Target, a hydroxymyristoyl-ACP dehydratase from Fastidiosibacteraceae: MINDHTRLPQIIHQSITQNEDEAQLELDIYFHRDLIFFKGHFENTPILPGIAQTDFVIAFAARFLEVDKKTIANIPQLKFSRVILPESTLKLCISKKPNLLTFRYIDKNNATYSNGKIKL

Starting binder, a 118-residue nanobody: DVQLVESGGGLVQPGGSLRLSCVASGFTVSDYWMGWVRQAPGKGLEWVSEIFLLGLTFYADSVKGRFAISRDNAKNTLYLQMNRLKPEDTAVYYCARGEDGAPGRAYAGQGTQVTVSS

Folding the sequences together gives this model.
């Protein structure tokens, strides 16, 4: 079968917590340099595109939080504070509420790289 | 039961065009990372193009600018438009579905032969 290890960041650690109306997923992830999203489409700056960051959130929410991808009607605006470079390790925090996903990419010092909301 | 059925291959002259189709059943194409993989005679598998959940597309350098991937969600069908075909594009082309959020296996169909020859 086809190996697709170049399509998603590597999960180092995962945890899921649940309270009444909210499930929270925390992922420690590594953005290895051979991710296809770092290649060739941008002028000499191998930064992770915002649409790829959102695509990862949807993929992980579907996998770990039982999000039905068909319920996603619009992609809300994303806020980028810092660029994500190859060989970075970040924490991705995803919160699922009945009608809303929220997410934040943060580093070990709790500095925000990106955050956003996806209407369910 | 997941199925992918490729069609649209054939014999074409250099510089010609073909459109490949992949009809999916057992799942919705827009729920998955979908793509095209090819295998030239005596060679390994090569990812040609992918379309991701939000519509971001990727192309191998060898086909960039000549090939276009698209999907029609109403028909649950993935397409590959191939223009300005070259003899080195000769291969069996497979439609592939990536797994959600995990490194792993892709489902692929039986393939469709594309032969570019004068």

The site on the target is largely helical. It mixes hydrophobic residues, including I36, F37, I51 and I58, with the charges of R7, D55, R63 and K69, and takes in a strand at the N-terminus. All structures and outcomes here are computed, not measured. Numbering runs sequentially along each chain, without an antibody scheme, and each variant is made from the baseline, the best design so far.

## Position 53

What does L53F do to binding? It weakens predicted binding. Binder L53 rests against target D55, I58 and K69, and its backbone hydrogen-bonds to D55. The variant has no reliable modelled placement, so crowding by the larger ring is only a possible explanation.

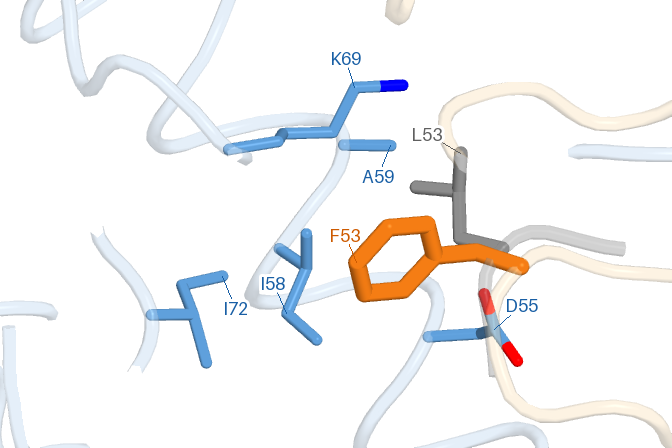
L53F near target D55, I58 and K69, with the old side chain gray, the new one orange and target residues blue. Dashes in these pictures mark polar contacts in a single prediction; the description keeps to bonds found in a majority of the models.

## Positions 53 and 100

What's the verdict on L53F with D100T? Unfavourable, with weaker predicted binding. Threonine lacks the charge that lets binder D100 form a salt bridge with target K69. The variant's contacts are uncertain, however, and L53F already loses on its own.

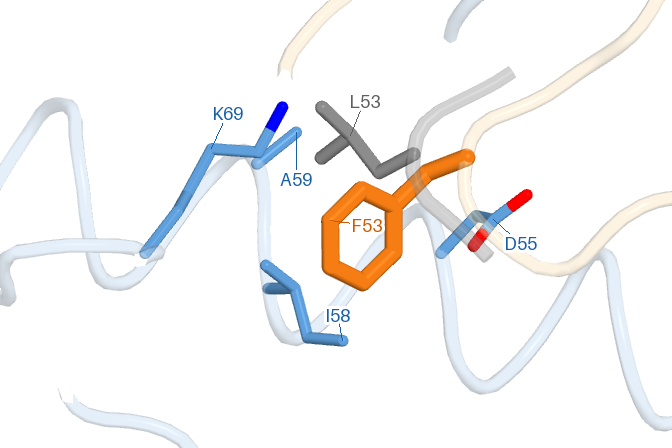
L53F beside target D55, I58, A59 and K69.

## Positions 102 and 105

Would adopting A102E and R105F improve the binder? Yes, the predicted improvement is large, and this becomes the baseline. Binder A102 only grazes the target, whereas E102 forms a salt bridge with target R63. Binder R105 lies against target M1, while F105 meets target I2 and R7. Both mutations plausibly suit an arginine-bearing surface, one adding negative charge and the other removing positive charge, but neither is tested alone.

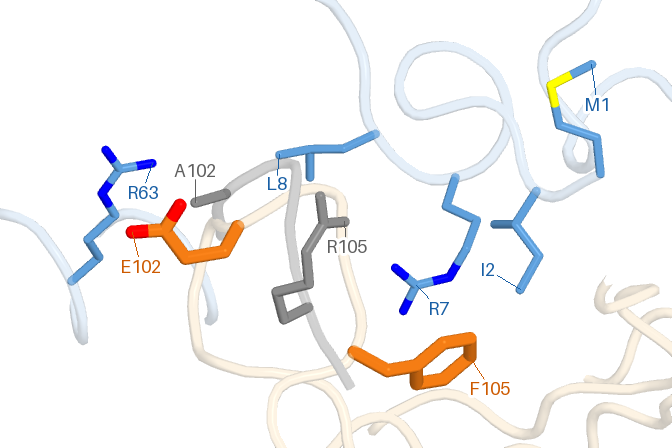
A102E and R105F with target M1, I2, R7, L8 and R63.

## Positions 31 and 32

What's the binding verdict on D31L with Y32F? Favourable: predicted binding is stronger, and both are kept. Binder L31 gives up a salt bridge with target K70 but lies against both K69 and K70, retaining its backbone hydrogen bond to K69. Leucine may suit the lysines' long hydrocarbon stems. Either ring at binder position 32 only brushes target K69, though its contribution cannot be excluded.

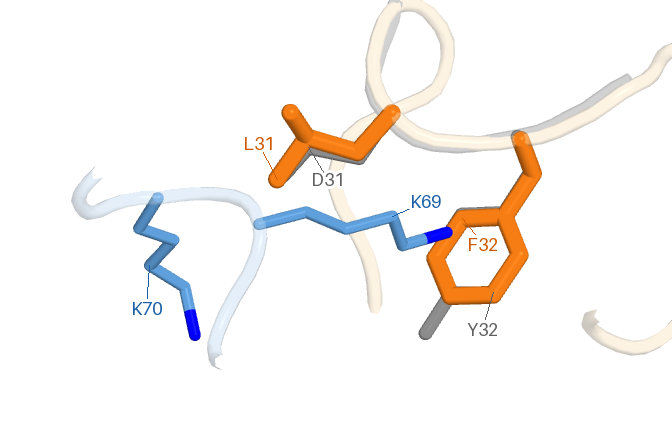
D31L and Y32F beside target K69 and K70.

## Positions 58 and 100

How do F58M and D100I affect the bound state? It is predicted to be greatly destabilised. Binder F58 contacts target I36 and F37, while binder D100 pairs with target K69. Losing that charge pair is a plausible cause, but there is no dependable structure of the variant to confirm it.

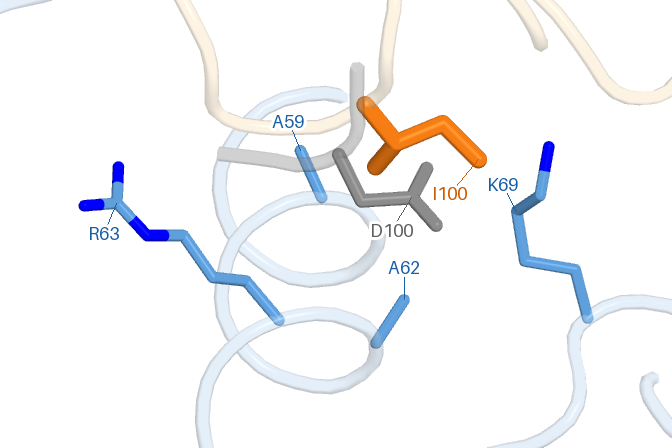
D100I among target A59, A62, R63 and K69.

## Positions 52 and 105

What do F52I and F105D do to binding? They sharply weaken it in the prediction, leaving the binder's placement uncertain. Two binder rings disappear: F52 from target I36 and F37, and F105 from target I2 and R7. Lost hydrophobic contact may outweigh any attraction between the new aspartate and that arginine.

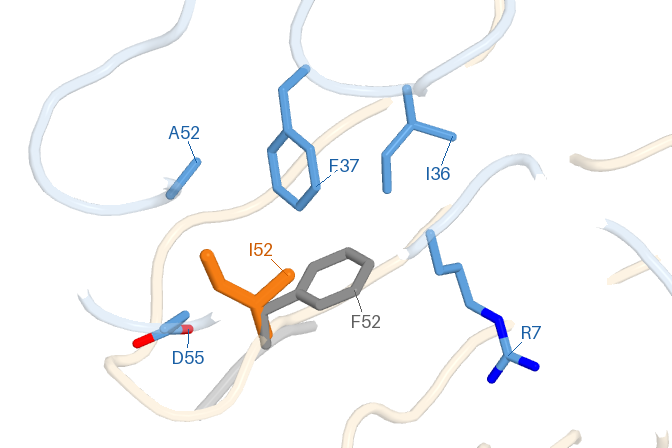
F52I near target R7, I36, F37 and D55.

## Positions 54 and 101

What's the verdict on L54F with G101L? Unfavourable, with far weaker computed binding. Binder L54 nestles among target I51, T54, D55, I58 and I75, and the backbone of binder G101 hydrogen-bonds to target R63. Either spot may lack room for more bulk, though no trustworthy arrangement emerges to show this.

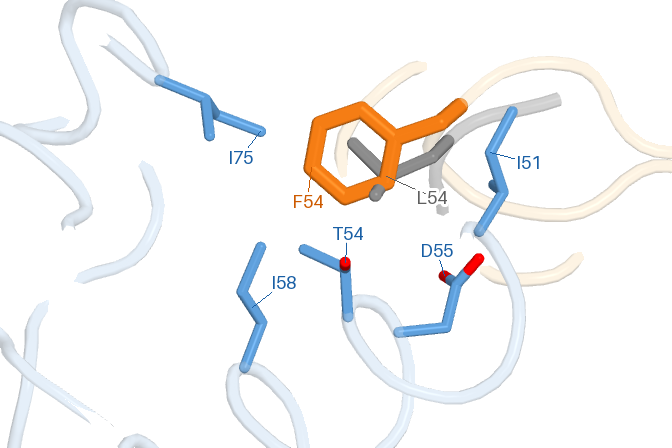
L54F among target I51, T54, D55, I58 and I75.

## Position 56

Would swapping the baseline for the L56V variant help? No, it is a predicted setback. Binder L56 touches target I51 and A52, whereas valine reaches only I51. The shorter side chain probably covers this hydrophobic patch less fully.

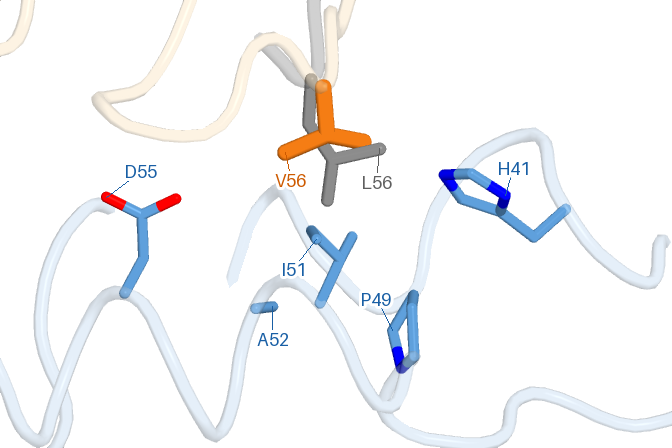
L56V near target H41, P49, I51 and A52.

## Positions 32 and 33

What's the binding verdict on F32Y with W33Y? Unfavourable: modelled binding is much weaker. Binder position 32 remains marginal to the interface. Y33 keeps tryptophan's hydrogen bond to target D55 and meets target R7, but loses target L8 and F56. Binder E102 also loses its salt bridge. The smaller ring at 33 is the likelier cause, although it is not isolated.

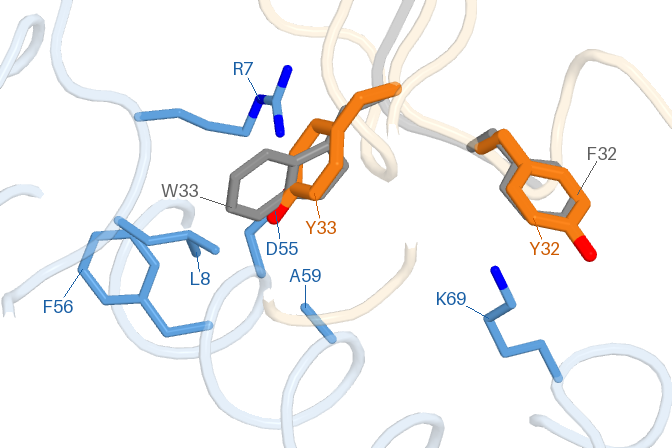
F32Y and W33Y with target R7, L8, D55, F56 and K69.

## Position 58

How would you characterise the impact of F58L on the bound state? The modelled complex is stabilised, and the mutation joins the baseline. Leucine keeps the contacts with target I36 and F37, while binder W33 and L56 now also reach F37. A smaller hydrophobic residue may let its neighbours settle closer.

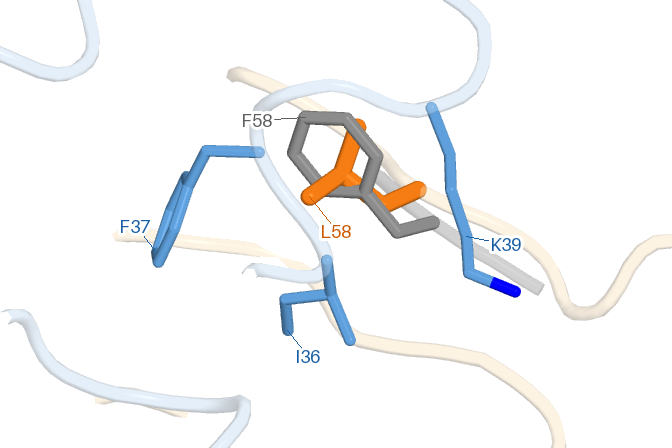
F58L beside target I36, F37 and K39.

## Positions 33 and 58

What do W33Y and L58V do to binding? They greatly weaken predicted binding. Binder Y33 still hydrogen-bonds to target D55 but loses target R7, F37, F56 and A59. Binder V58 holds target I36 and lets go of F37. Shrinking both residues appears to leave this surface poorly covered.

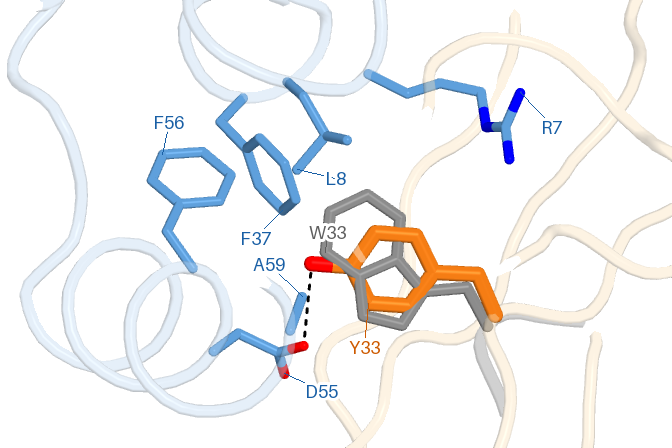
W33Y among target R7, L8, F37, D55, F56 and A59.

## Position 100

What's the verdict on D100I alone? Unfavourable, with far weaker binding expected. Binder D100 touches target A62, R63 and K69 and forms a salt bridge with the lysine. Isoleucine retains only an uncharged contact with K69. This single mutation suggests that the basic patch needs a compact acidic partner.

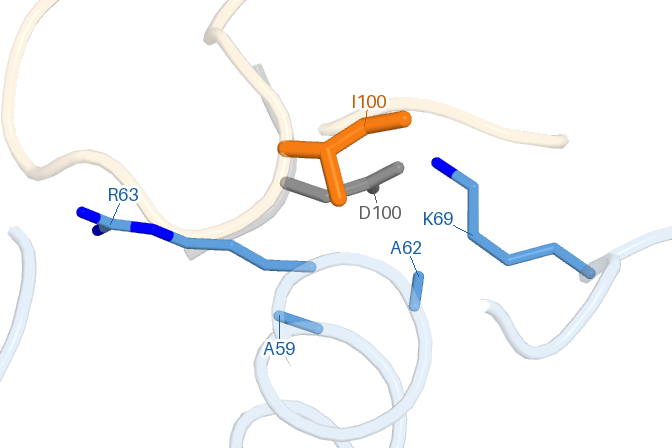
D100I beside target A59, A62, R63 and K69.

## Positions 53 and 100 again

Would L53Y with D100F improve on the baseline? No, the prediction is a major setback. Binder Y53 gains contacts with target K69 and I72, including a hydrogen bond to the K69 backbone. Binder F100, however, loses target R63 and the K69 salt bridge. Given D100I, the missing charge could explain much of the decline.

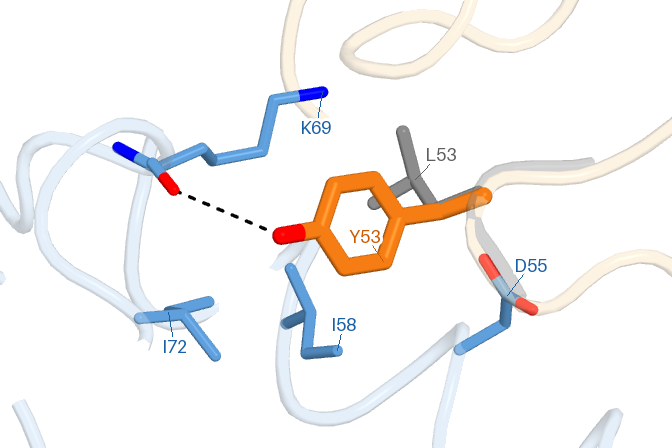
L53Y near target D55, I58, K69 and I72.

## Positions 50 and 56

What's the binding verdict on E50D with L56Y? Unfavourable: computed binding falls steeply. The shorter acid still pairs with target R7, and tyrosine retains target F37 and I51 but not A52. Meanwhile, binder W33 loses target F37, F56 and its hydrogen bond to D55, so the damage may be partly indirect.

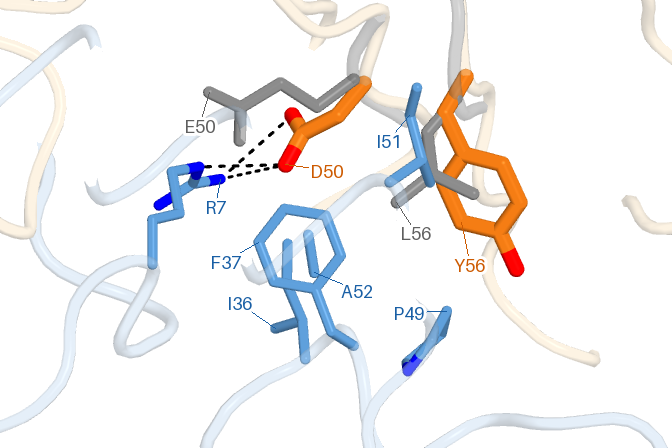
E50D and L56Y with target R7, F37, I51 and A52.

## Positions 31 and 33

How do L31D and W33Y affect the bound state? It is strongly destabilised in the prediction. The mutations remove the leucine lying along target K69 and K70 and the tryptophan's broad ring. The new contacts cannot be read reliably, but the outcome agrees with the other W33Y variants.

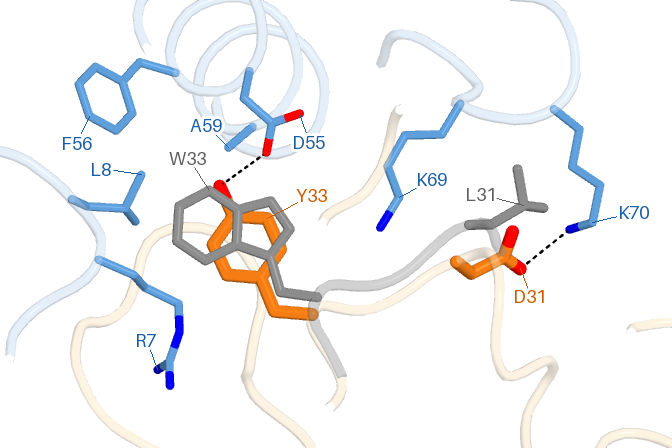
L31D and W33Y with target L8, D55, F56, K69 and K70.

## Positions 50 and 53

What do E50F and L53W do to binding? They are predicted to weaken it severely. Phenylalanine cannot reproduce the salt bridge from binder E50 to target R7, and tryptophan may be too large beside target D55 and I58. Without a credible bound structure, both reasons remain inferences.

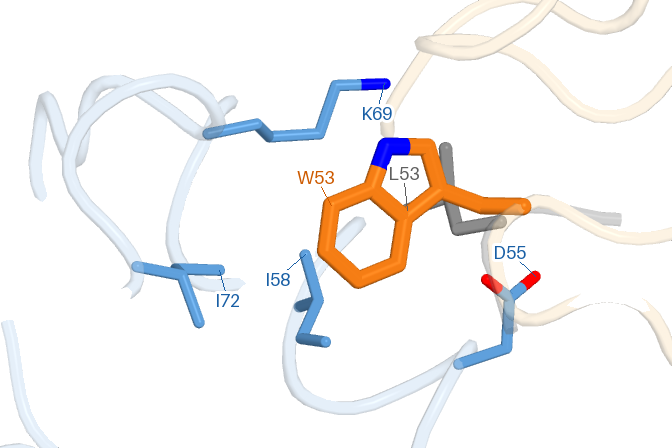
L53W beside target D55, I58, K69 and I72.

## Positions 100 and 102

What's the verdict on D100Y with E102T? Unfavourable, with much weaker predicted binding. The binder gives up the acids that pair with target K69 and R63. Its placement is unresolved, but lost charge complementarity is a likely explanation.

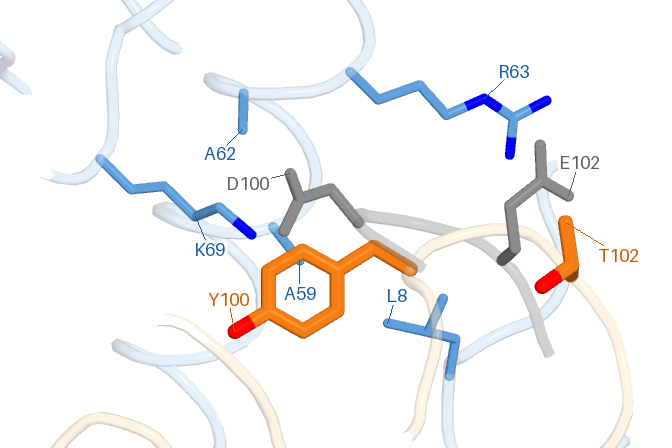
D100Y and E102T near target L8, A62, R63 and K69.

## Position 103

Would the P103N variant make a better baseline? No, it is a computed setback. Binder P103 touches target L8 and hydrogen-bonds through its backbone to target R7. Asparagine keeps both and adds hydrogen bonds to the target backbone at T6, R7 and L8, while binder L53 and L56 lose some contact. The contacts do not clearly explain the result; proline's rigidity may matter.

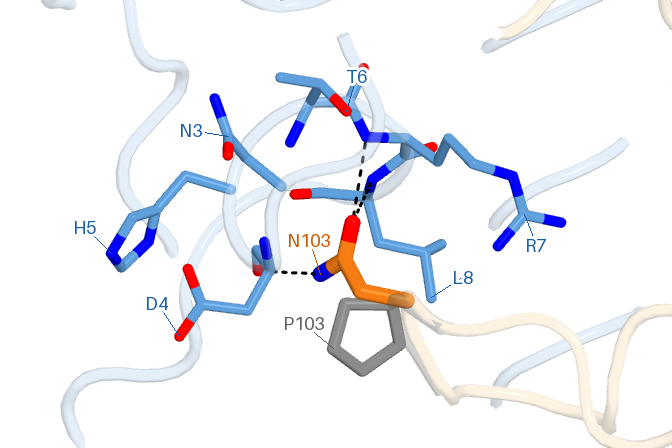
P103N beside target D4, T6, R7 and L8.

## The resulting design

The best design overall carries D31L, Y32F, F58L, A102E and R105F. Its predicted binding is far better than that of the start, and its interface is modelled with confidence.

Its sequence is: DVQLVESGGGLVQPGGSLRLSCVASGFTVSLFWMGWVRQAPGKGLEWVSEIFLLGLTLYADSVKGRFAISRDNAKNTLYLQMNRLKPEDTAVYYCARGEDGEPGFAYAGQGTQVTVSS

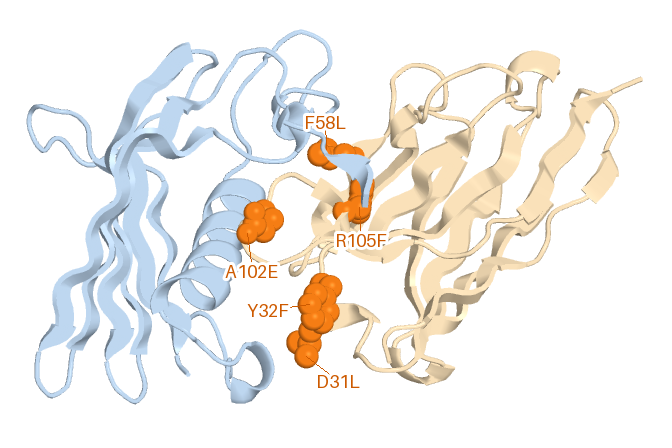
The whole final complex, with the target pale blue, the binder pale orange and side chains that differ from the start as orange spheres.

## What does this target want from a binder?

The predictions favour hydrophobic coverage combined with well-placed acids. Binder W33 spans target R7, L8, F37, F56 and A59 while hydrogen-bonding to D55. Leucines at binder positions 53, 54, 56 and 58 cover target I36, F37, I51, I58 and I75, and the first two also bond to target D55 through their backbones. Binder E50, D100 and E102 pair with target R7, K69 and R63 respectively, with the clearest evidence for D100. Binder L31 along the target lysines and F105 against target I2 and R7 are also favoured, though each is supported only by paired mutations.

The predictions argue against removing those acids, putting aromatic rings at binder position 53, shortening L56 or replacing P103 with asparagine. Every variant that shrinks W33 or enlarges L54 or L56 also fares poorly, always alongside a second mutation. Fit appears to count for more than bulk or extra hydrogen bonds: at binder position 58, leucine is predicted to serve better than phenylalanine while touching the same target residues.